Mutating a minibinder against a Brachybacterium GIY-YIG nuclease family protein

Target sequence: MSRRHTHFVYRCLDTEGRVIYVGCTKDVAARMKQHGKTGIAEQTHRLRVTVHPSRDTALEVEREQIALHEPRLNRQIYLMDIASWPEAKLRERLQAELKRRPRVHFRGDANSAIRCLRREYARRFGPMTPTPGSKEQA

Starting binder sequence: SKDEELIRRLNEIEKNLDKMSLEELEEAFEKLSRILAAIPHSKKELRYRVLDAMVKVGARIAILRFERYGPGVILEFPIPFNQ

A model of the two together, with the target as the first chain:
Amino acid sequence: MSRRHTHFVYRCLDTEGRVIYVGCTKDVAARMKQHGKTGIAEQTHRLRVTVHPSRDTALEVEREQIALHEPRLNRQIYLMDIASWPEAKLRERLQAELKRRPRVHFRGDANSAIRCLRREYARRFGPMTPTPGSKEQA
Amino acid sequence: SKDEELIRRLNEIEKNLDKMSLEELEEAFEKLSRILAAIPHSKKELRYRVLDAMVKVGARIAILRFERYGPGVILEFPIPFNQ
């Protein structure tokens, strides 16, 4: 029936009004059901939702909201996810985050991701060394 | 049973979400909130079923408010998991 694809950015708030999780989805109900399996739904008292006309707009808003609120469950899940990443993937993602220019008013997301990636790399592989040949003349 | 009748009513609401007006959806959301408040905490599966329906209704409300009022509208609705 509906031809309108809508992109949601949702924020899960606890009983004290703190934003504990931010996500992006086309189906909020399905996403919250998945969160029930991890306990995010049980910690959620209010759900705050914004609607966006494109996936790219919604993803940018999601990143801005994560940077603004630094929600603890996003950080926790991110650390769990990257724990399984191979060394090369950690390097690539860290390099990408370091090159990404944060928006002037939303600095926490990039710093939080960089801190998580550096922490995980050091935990598993020790101090990061420069990529071989990166200093060679072109 | 009362629980089975509630589940059938939830299925009917979910089936007809696209046909309900914004006002009907808001009314349904409020009714579901009151129903949830009356379900004992020991009936966790039933409570989650009602919460699932409320999120579906709430998401539909958000779409209709976006269509009526345009982009950038922030919608906040309670999802009480009885904490």
């Amino acid at each position: 029936m509906s031809r309108r694809h809508t992109h949601f950015v949702y924020r899960c708030l606890d009983t004290e009004g703190r934003v504990i999780y931010v996500g992006c989805t086309k189906d909020v109900a399905a996403r919250m059901k998945q969160h029930g399996k991890t306990g995010i739904a049980e910690q959620t008292h209010r759900l705050r939702v914004t609607v966006h006309p494109s996936r790219d707009t919604a993803l940018e808003v999601e990143r801005e909201q994560i940077a603004l609120h630094e929600p603890r469950l996003n950080r926790q899940i991110y650390l769990m996810d990257i724990a399984s990443w191979p060394e090369a993937k950690l390097r690539e993602r860290l390099q990408a985050e370091l090159k990404r220019r944060p928006r002037v008013h939303f600095r926490g997301d990039a710093n939080s991701a960089i801190r998580c990636l550096r922490r995980e790399y050091a935990r598993r592989f020790g101090p990061m060394t420069p990529t071989p040949g990166s200093k060679e003349q072109a | 049973s009362k629980d089975e009748e509630l589940i059938r009513r939830l299925n009917e609401i979910e089936k007809n979400l696209d046909k309900m007006s914004l006002e009907e959806l808001e009314e349904a959301f409020e009714k579901l909130s009151r129903i949830l408040a009356a379900i004992p905490h020991s009936k966790k599966e039933l409570r989650y079923r009602v919460l699932d329906a409320m999120v579906k209704v709430g998401a539909r409300i958000a779409i209709l408010r976006f269509e009526r009022y345009g982009p950038g509208v922030i919608l906040e609705f309670p999802i009480p998991f009885n904490q």

All the structures and binding outcomes here come from computational prediction, and none has been measured.

What does Glu67Tyr do to the starting binder? Glu67, in the binder's third helix, only grazes the target's Arg4. Predicted binding is about the same, so the starting design remains the current lead. The tyrosine rests against the target's His5, but a contact so near the end of the target chain seems to add little.

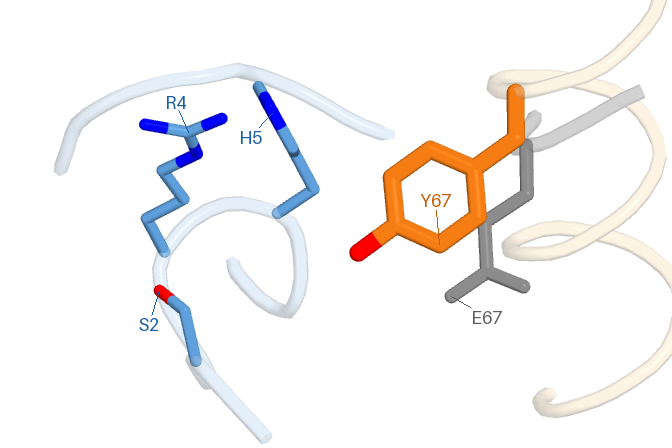
Glu67Tyr beside the target's Ser2, Arg4 and His5, with the old side chain gray, the new one orange and target residues blue, as in all the close-ups. Only one of the repeated predictions is pictured each time, with dashes for its possible hydrogen bonds; a bond that most other predictions lack is treated as absent in the text.

How does Ala59Phe fare? Ala59, also in the third helix, lies against the target's Phe8. The mutant is expected to be a weaker binder and is set aside. It has no reliably predicted position on the target, so its contacts cannot be read. A large, rigid ring may simply not fit where the alanine's methyl group sits.

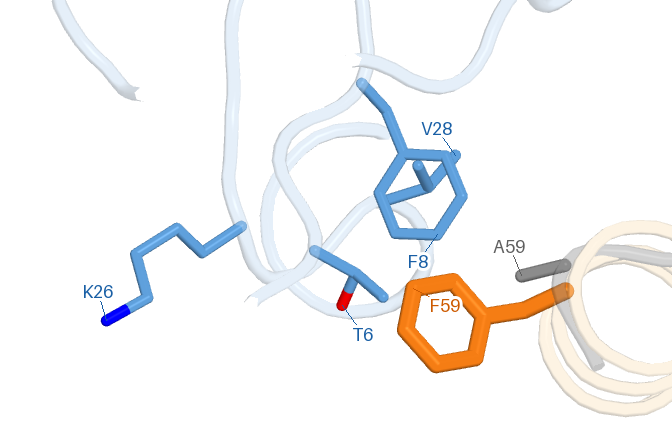
Ala59Phe with the target's Thr6, Phe8, Lys26 and Val28.

What about Gln83Lys, at the binder's last residue? Gln83 makes only glancing contact with the target's His45. Predicted binding is essentially unchanged, and the mutation is not kept. The lysine has no lasting contact with the target, which suggests that this terminal side chain contributes little.

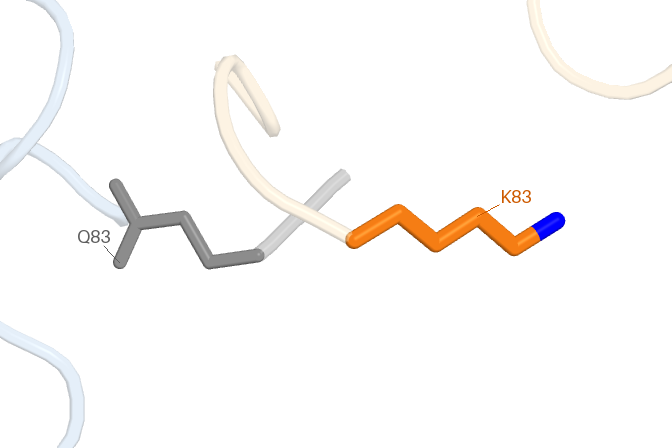
Gln83Lys, with the old binder laid onto the new pose and no target residue near enough to draw.

What happens with Ala59Gln? This again replaces the alanine that meets the target's Phe8. Predicted binding is stronger, and the mutant becomes the current lead. Gln59 still lies against Phe8, and it adds hydrogen bonds to the target's Asp27 and to the backbone of Val28 and Ala29, where a target helix begins. Backbone NH groups in the first turn of a helix lack partners within that helix, so a polar side chain that can reach them is a likely source of the gain. Phenylalanine offers no such bonds.

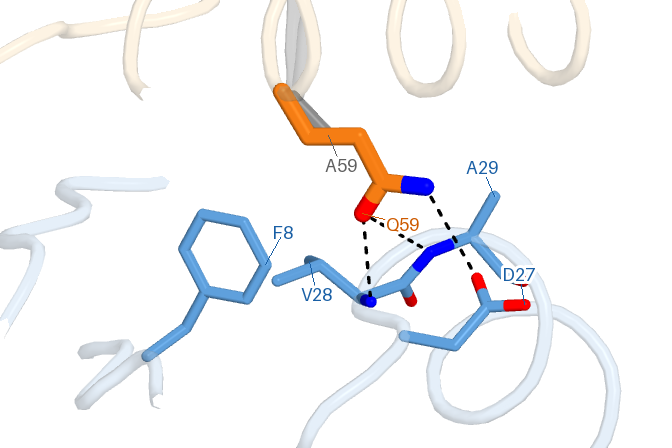
Ala59Gln with the target's Phe8, Asp27, Val28 and Ala29.

What follows from the charge reversal Glu45Lys? Glu45 is in the binder's third helix and has no consistent partner on the target. The mutant is expected to bind about as well as the current lead, which stays. Lys45 finds no partner either, so the charge here appears to matter little.

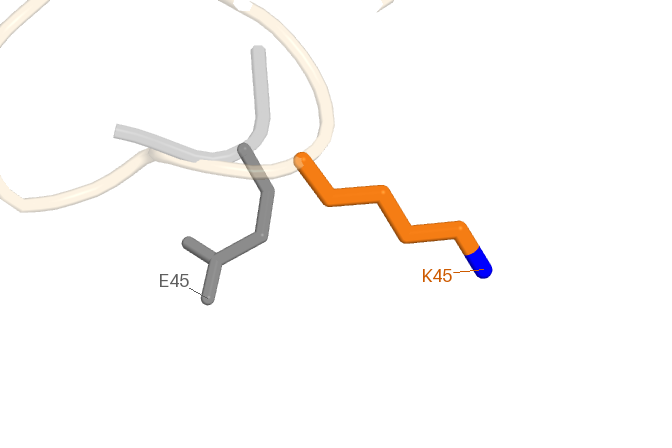
Glu45Lys, with no target residue close enough to be shown.

And Phe29Leu, in the binder's second helix? Phe29 makes no regular contact with the target. This mutant is expected to be a much stronger binder and takes over as the current lead, with Gln59 retained. Leu29 makes no regular contact either, so the interface does not explain the result. One possibility is that leucine fits better among the binder's own helices and helps hold the binding surface in shape.

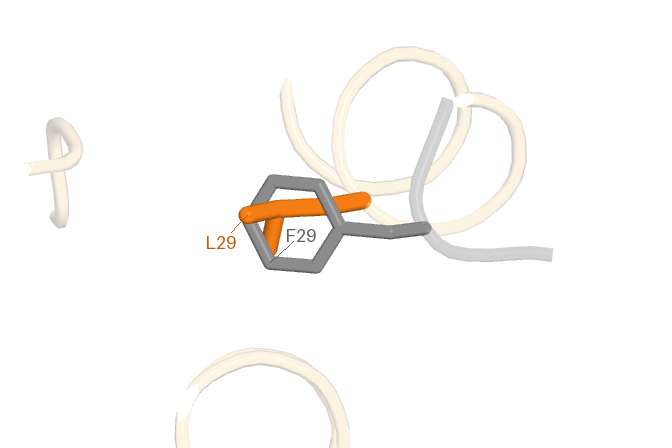
Phe29Leu, with no target residue within drawing range.

What do Phe66Tyr and Leu75Asn do together? In the current lead, Phe66 of the third helix touches the target's His5 and Val51, while Leu75, in the binder's strand, forms a backbone hydrogen bond with the target's Val49. Predicted binding is stronger, and both mutations join the current lead. Tyr66 stays against Val51 but leaves His5. Asn75 keeps the backbone pairing, lies against Val49 and adds a side-chain hydrogen bond to its backbone. Further along, the binder's Phe81 gains contact with the target's Thr44 and Asn82 bonds to the target's Thr15, while the binder's Phe77 and Ile79 lose their packing against the target's Leu47. The asparagine may reinforce the pairing of the two strands, but neither mutation is tested alone, so neither can be given the credit.

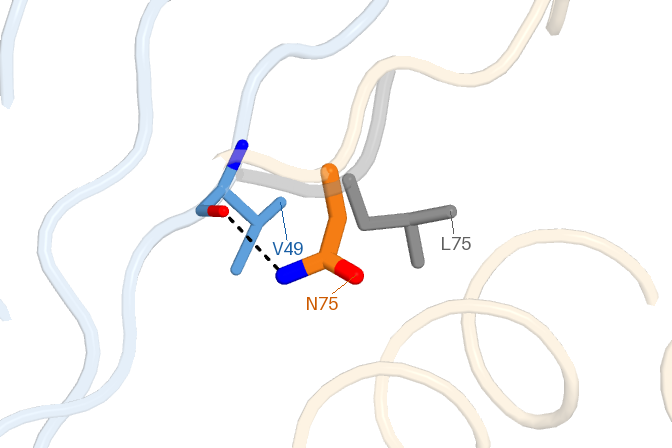
Leu75Asn next to the target's Val49.

How does the pair Pro80Asp and Phe81Tyr compare? Both are in the binder's tail, where Pro80 brushes the target's Thr44 and His45, and Phe81 nestles against the target's Met32, Ala41 and Thr44 with a backbone hydrogen bond to Thr44. Predicted binding holds level, and neither mutation is adopted. Tyr81 preserves the phenylalanine's contacts, and Asp80 hydrogen-bonds to His45. The binder's Ile79, however, loses its backbone bond to that same histidine, so gains and losses may cancel.

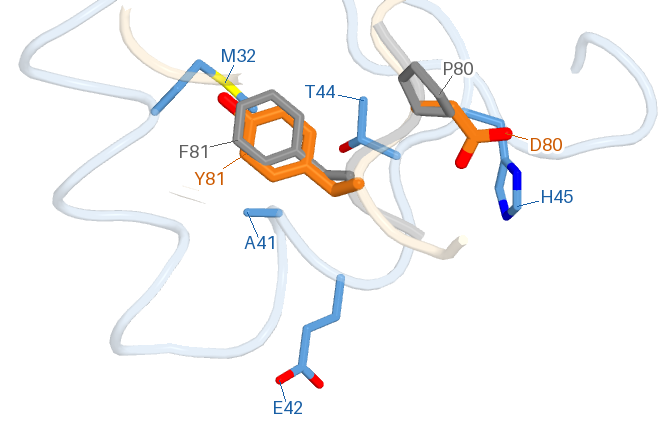
Pro80Asp and Phe81Tyr with the target's Met32, Ala41, Glu42, Thr44 and His45.

What if Phe81Tyr is paired with Asp52Gly? Asp52, in the third helix, forms a salt bridge with the target's Lys33, and Phe81 sits against Met32, Ala41 and Thr44 as before. The mutant is expected to be neither a stronger nor a weaker binder, so the current lead stands. Gly52 gives up the salt bridge and only skims the target's Ala29. Tyr81 keeps its contact with Met32 and Ala41 and its backbone bond to Thr44. The binder's Lys56 also no longer sits close to the like-charged Lys33, which might offset the loss of the bridge.

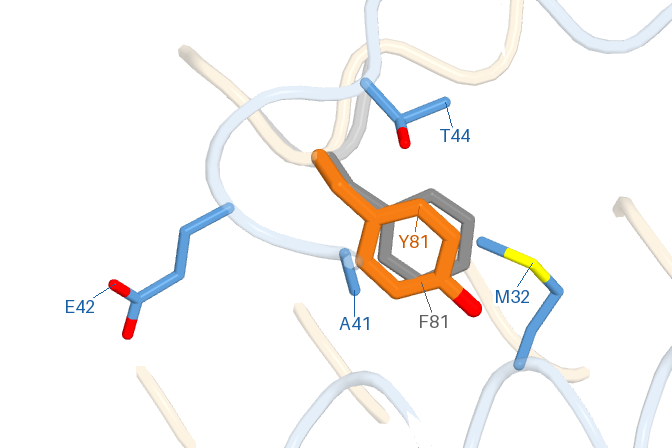
Phe81Tyr among the target's Met32, Ala41, Glu42 and Thr44.

What is the effect of Ala62Gly? Ala62, in the third helix, lightly touches the target's Phe8, Val49 and Val51. Predicted binding is weaker, and the alanine stays. Gly62 retains only a faint contact with Val51, and the binder's Asp52 loses its salt bridge to the target's Lys33. Glycine tends to destabilize helices, and losing the methyl group may also leave a gap over this hydrophobic patch.

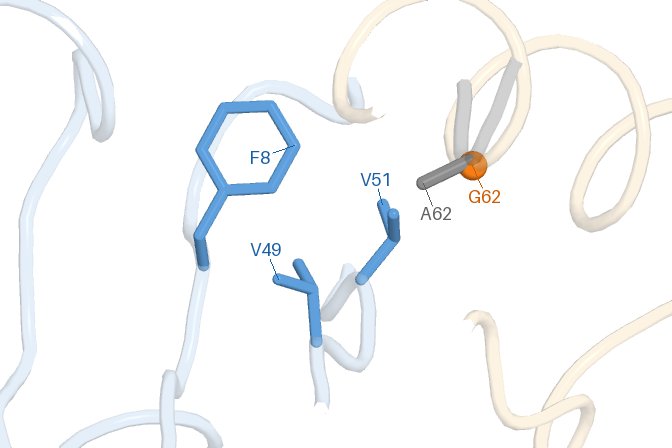
Ala62Gly facing the target's Phe8, Val49 and Val51.

How do Asp52Gly and Ala62Gly behave in combination? They replace the aspartate that pairs with the target's Lys33 and the alanine near the target's Phe8, Val49 and Val51. The result is expected to be a weaker binder than the current lead and is dropped. Gly52 just reaches the target's Ala29 and Gly62 just reaches Val51, while the binder's Gln59 loses its hydrogen bonds to the target's Asp27 and Ala29. Ala62Gly weakens predicted binding by itself and could account for the outcome, though a second glycine may loosen the helix further.

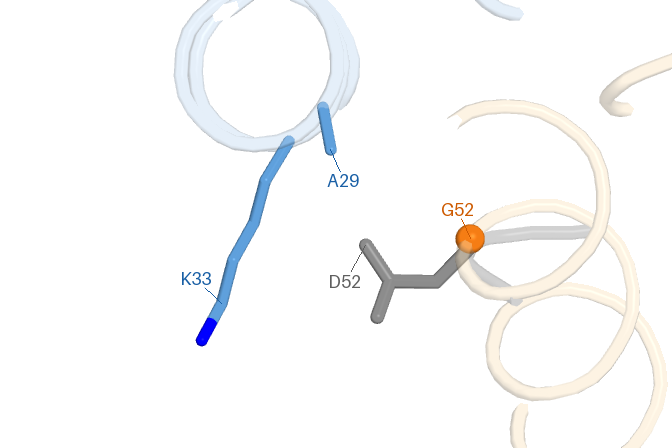
Asp52Gly near the target's Ala29 and Lys33.

What comes of Lys15Arg, in the binder's first helix? Lys15 has no persistent contact with the target. There is no real change in predicted binding, and the lysine is retained. Arg15 carries the same charge and likewise finds no target partner, which probably explains the indifference.

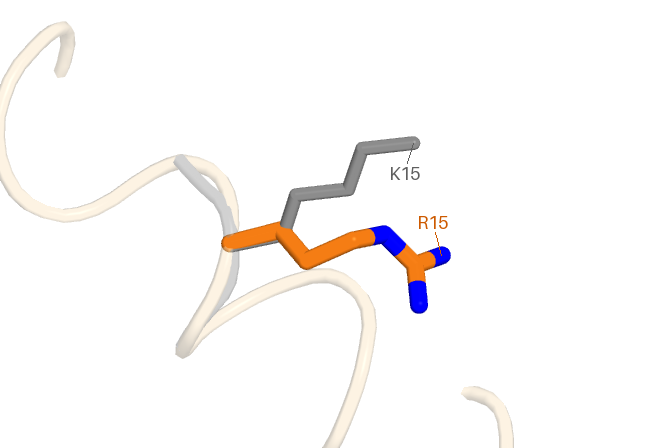
Lys15Arg, with no target residue near enough to appear.

What does Phe81Tyr do on its own? The binder's Phe81 fits against the target's Met32, Ala41 and Thr44. Predicted binding matches that of the current lead, which is left as it is. Tyr81 touches the same residues and keeps the backbone bond to Thr44. The site appears to accept the extra hydroxyl group without rewarding it.

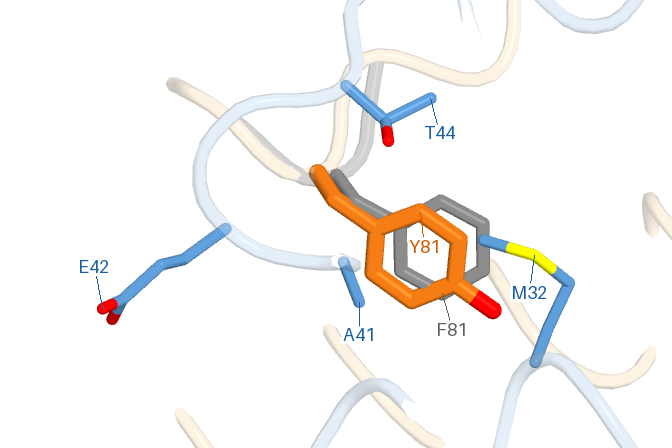
Phe81Tyr alone, with the target's Met32, Ala41, Glu42 and Thr44.

And Phe81Leu? Here an aliphatic side chain replaces the ring that contacts the target's Met32, Ala41 and Thr44. This mutant is expected to be a weaker binder and is not taken up. Leu81 touches the target's Ala41 and Glu42, but loses Met32 and Thr44, including the backbone hydrogen bond. The salt bridge from the binder's Asp52 to the target's Lys33 also disappears. Since phenylalanine and tyrosine both serve, the site probably needs the reach and flat face of an aromatic ring to anchor the tail.

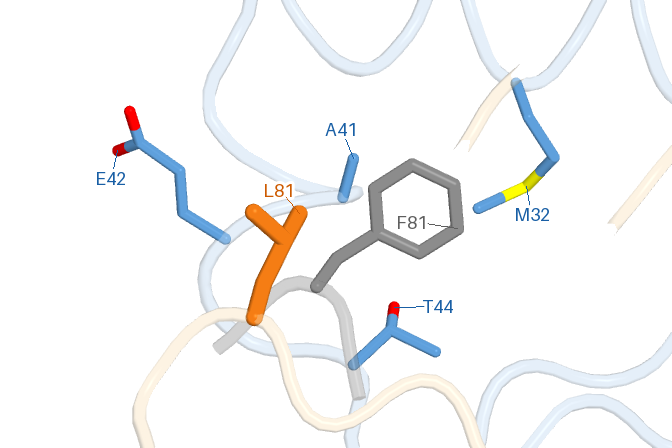
Phe81Leu with the target's Met32, Ala41, Glu42 and Thr44.

Where does Gln59Asp leave the design? The binder's Gln59 lies against the target's Phe8 and hydrogen-bonds to Asp27 and the backbone of Val28 and Ala29. Predicted binding is much the same, and glutamine is kept. Asp59 touches Phe8 and Val28 and retains the bond to the Val28 backbone, although it loses the other hydrogen bonds and sits near the like-charged Asp27. Aspartate is well suited to capping the start of a helix. Across the residues tried here, the useful feature seems to be a polar group that reaches that backbone, with the Asp27 bond dispensable.

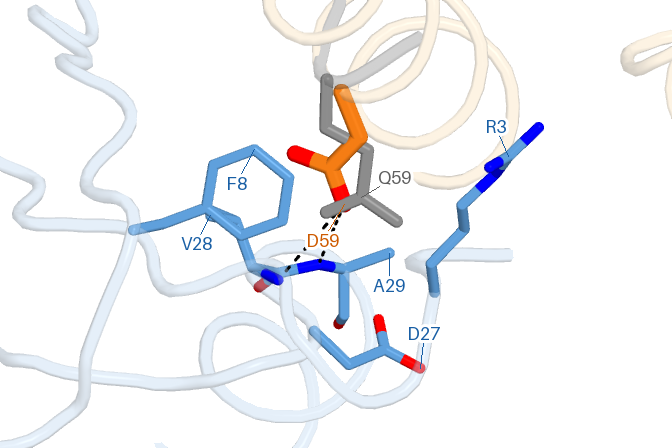
Gln59Asp with the target's Arg3, Phe8, Asp27, Val28 and Ala29.

How does Phe77Leu turn out? Phe77, in the binder's strand, pairs through its backbone with the target's Leu47. Predicted binding is weaker, so phenylalanine remains. Leu77 keeps the backbone bond and even gains side-chain contact with the target's Leu47 and Val49, but the binder's Asn82 loses its hydrogen bond to the target's Thr15 and its packing against Thr44. The local contacts do not explain the decline, though the ring may help position the strand and the tail beyond it.

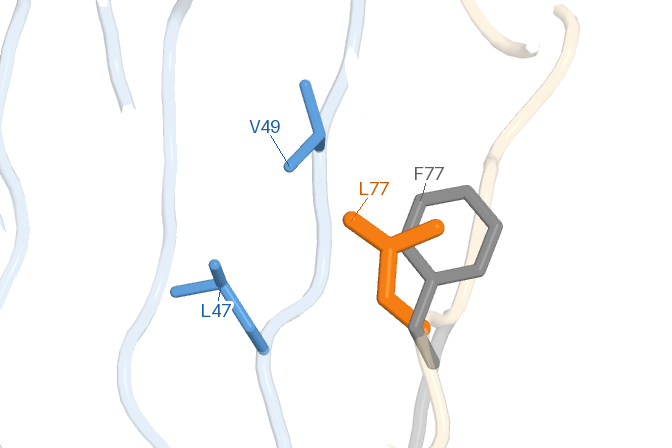
Phe77Leu beside the target's Leu47 and Val49.

What does Arg60Ile bring? Arg60, in the third helix, has no stable contact with the target. The mutant is expected to bind on a par with the current lead and does not replace it. Ile60 leans on the target's Arg3, which also gains a hydrogen bond from the backbone of the binder's Leu17. As with Tyr67, contacts at the target's N-terminal end seem to count for little.

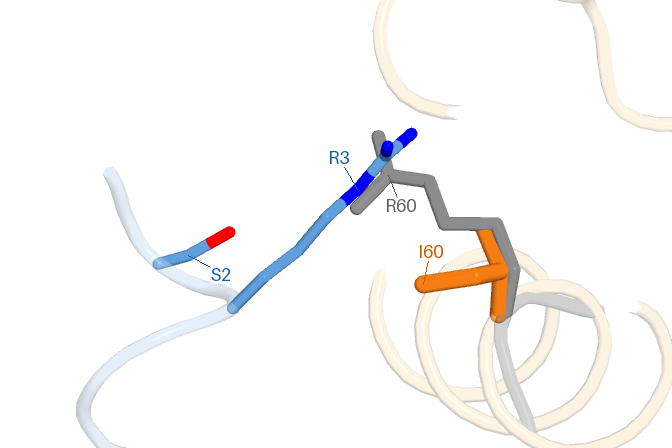
Arg60Ile near the target's Ser2 and Arg3.

What happens with Glu76Lys? Glu76, in the binder's strand, lies against the target's Arg46 and forms salt bridges with both Arg46 and Arg48. The mutant is expected to be a weaker binder, and glutamate is retained. Lys76 touches Arg48, placing one positive charge beside another, and the salt bridges are gone. The binder's Asn82 also loses its hydrogen bonds to the target's Thr15 and His45. Trading attraction for repulsion on this basic strand is the likely cause.

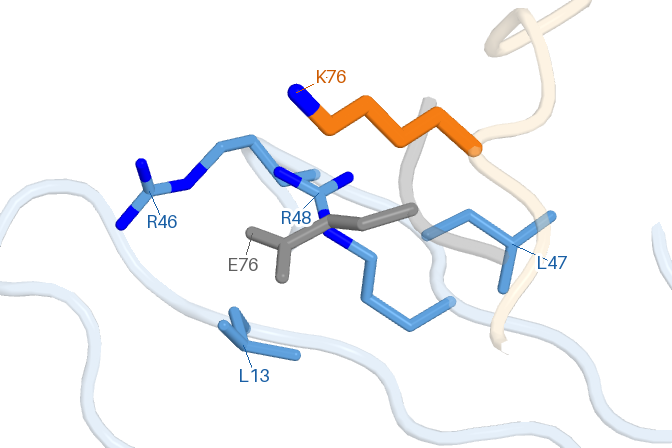
Glu76Lys with the target's Leu13, Arg46, Leu47 and Arg48.

How does Val73Tyr compare? Val73, in the loop leading into the binder's strand, makes only slight contact with the target's Val49 and Thr50. Predicted binding stays about where it was, and the current lead is unchanged. Tyr73 touches the same residues just as lightly, so its extra bulk apparently goes unused.

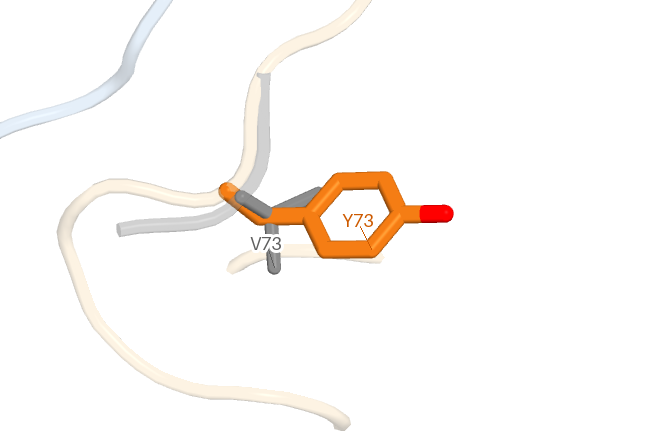
Val73Tyr, with no target residue close enough to draw.

The best design overall carries Phe29Leu, Ala59Gln, Phe66Tyr and Leu75Asn. It is expected to be a much stronger binder than the starting design, and its interface is predicted with confidence.

Final binder sequence: SKDEELIRRLNEIEKNLDKMSLEELEEALEKLSRILAAIPHSKKELRYRVLDAMVKVGQRIAILRYERYGPGVINEFPIPFNQ

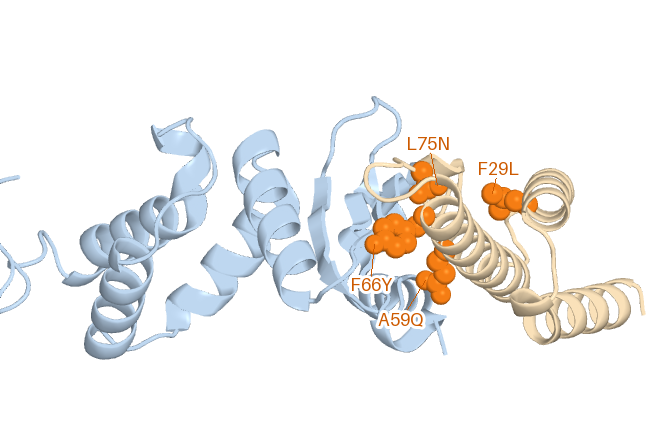
The final complex, with the target pale blue, the binder pale orange and the side chains that differ from the start shown as orange spheres.

So what does this target want from a binder? The predictions favor a strand that pairs with the target's backbone, with binder positions 75, 77 and 79 bonding to the target's Val49, Leu47 and His45. Along that strand they favor an acidic residue at 76, facing the target's Arg46 and Arg48, and phenylalanine over leucine at 77. In the tail, position 81 does best with an aromatic ring, phenylalanine or tyrosine, against the target's Met32, Ala41 and Thr44. The binder's Asn82 adds hydrogen bonds to the target's Thr15 and His45, though it is never itself mutated.

On the binder's third helix, the predictions favor glutamine or aspartate at 59, reaching the backbone of the target's Val28, and alanine over glycine at 62. Val55 and Ile63, also untested, supply hydrophobic contact around the target's Val28 and Phe8. Tyr66 and Asn75 are favored as a pair, and leucine at binder position 29 is strongly favored over phenylalanine despite having no regular target contact. Extra contacts with the target's N-terminal end bring no predicted gain. The changes to avoid, on these predictions, are a bulky ring at 59, glycine at 62, a positive charge at 76, and leucine in place of the ring at 77 or 81.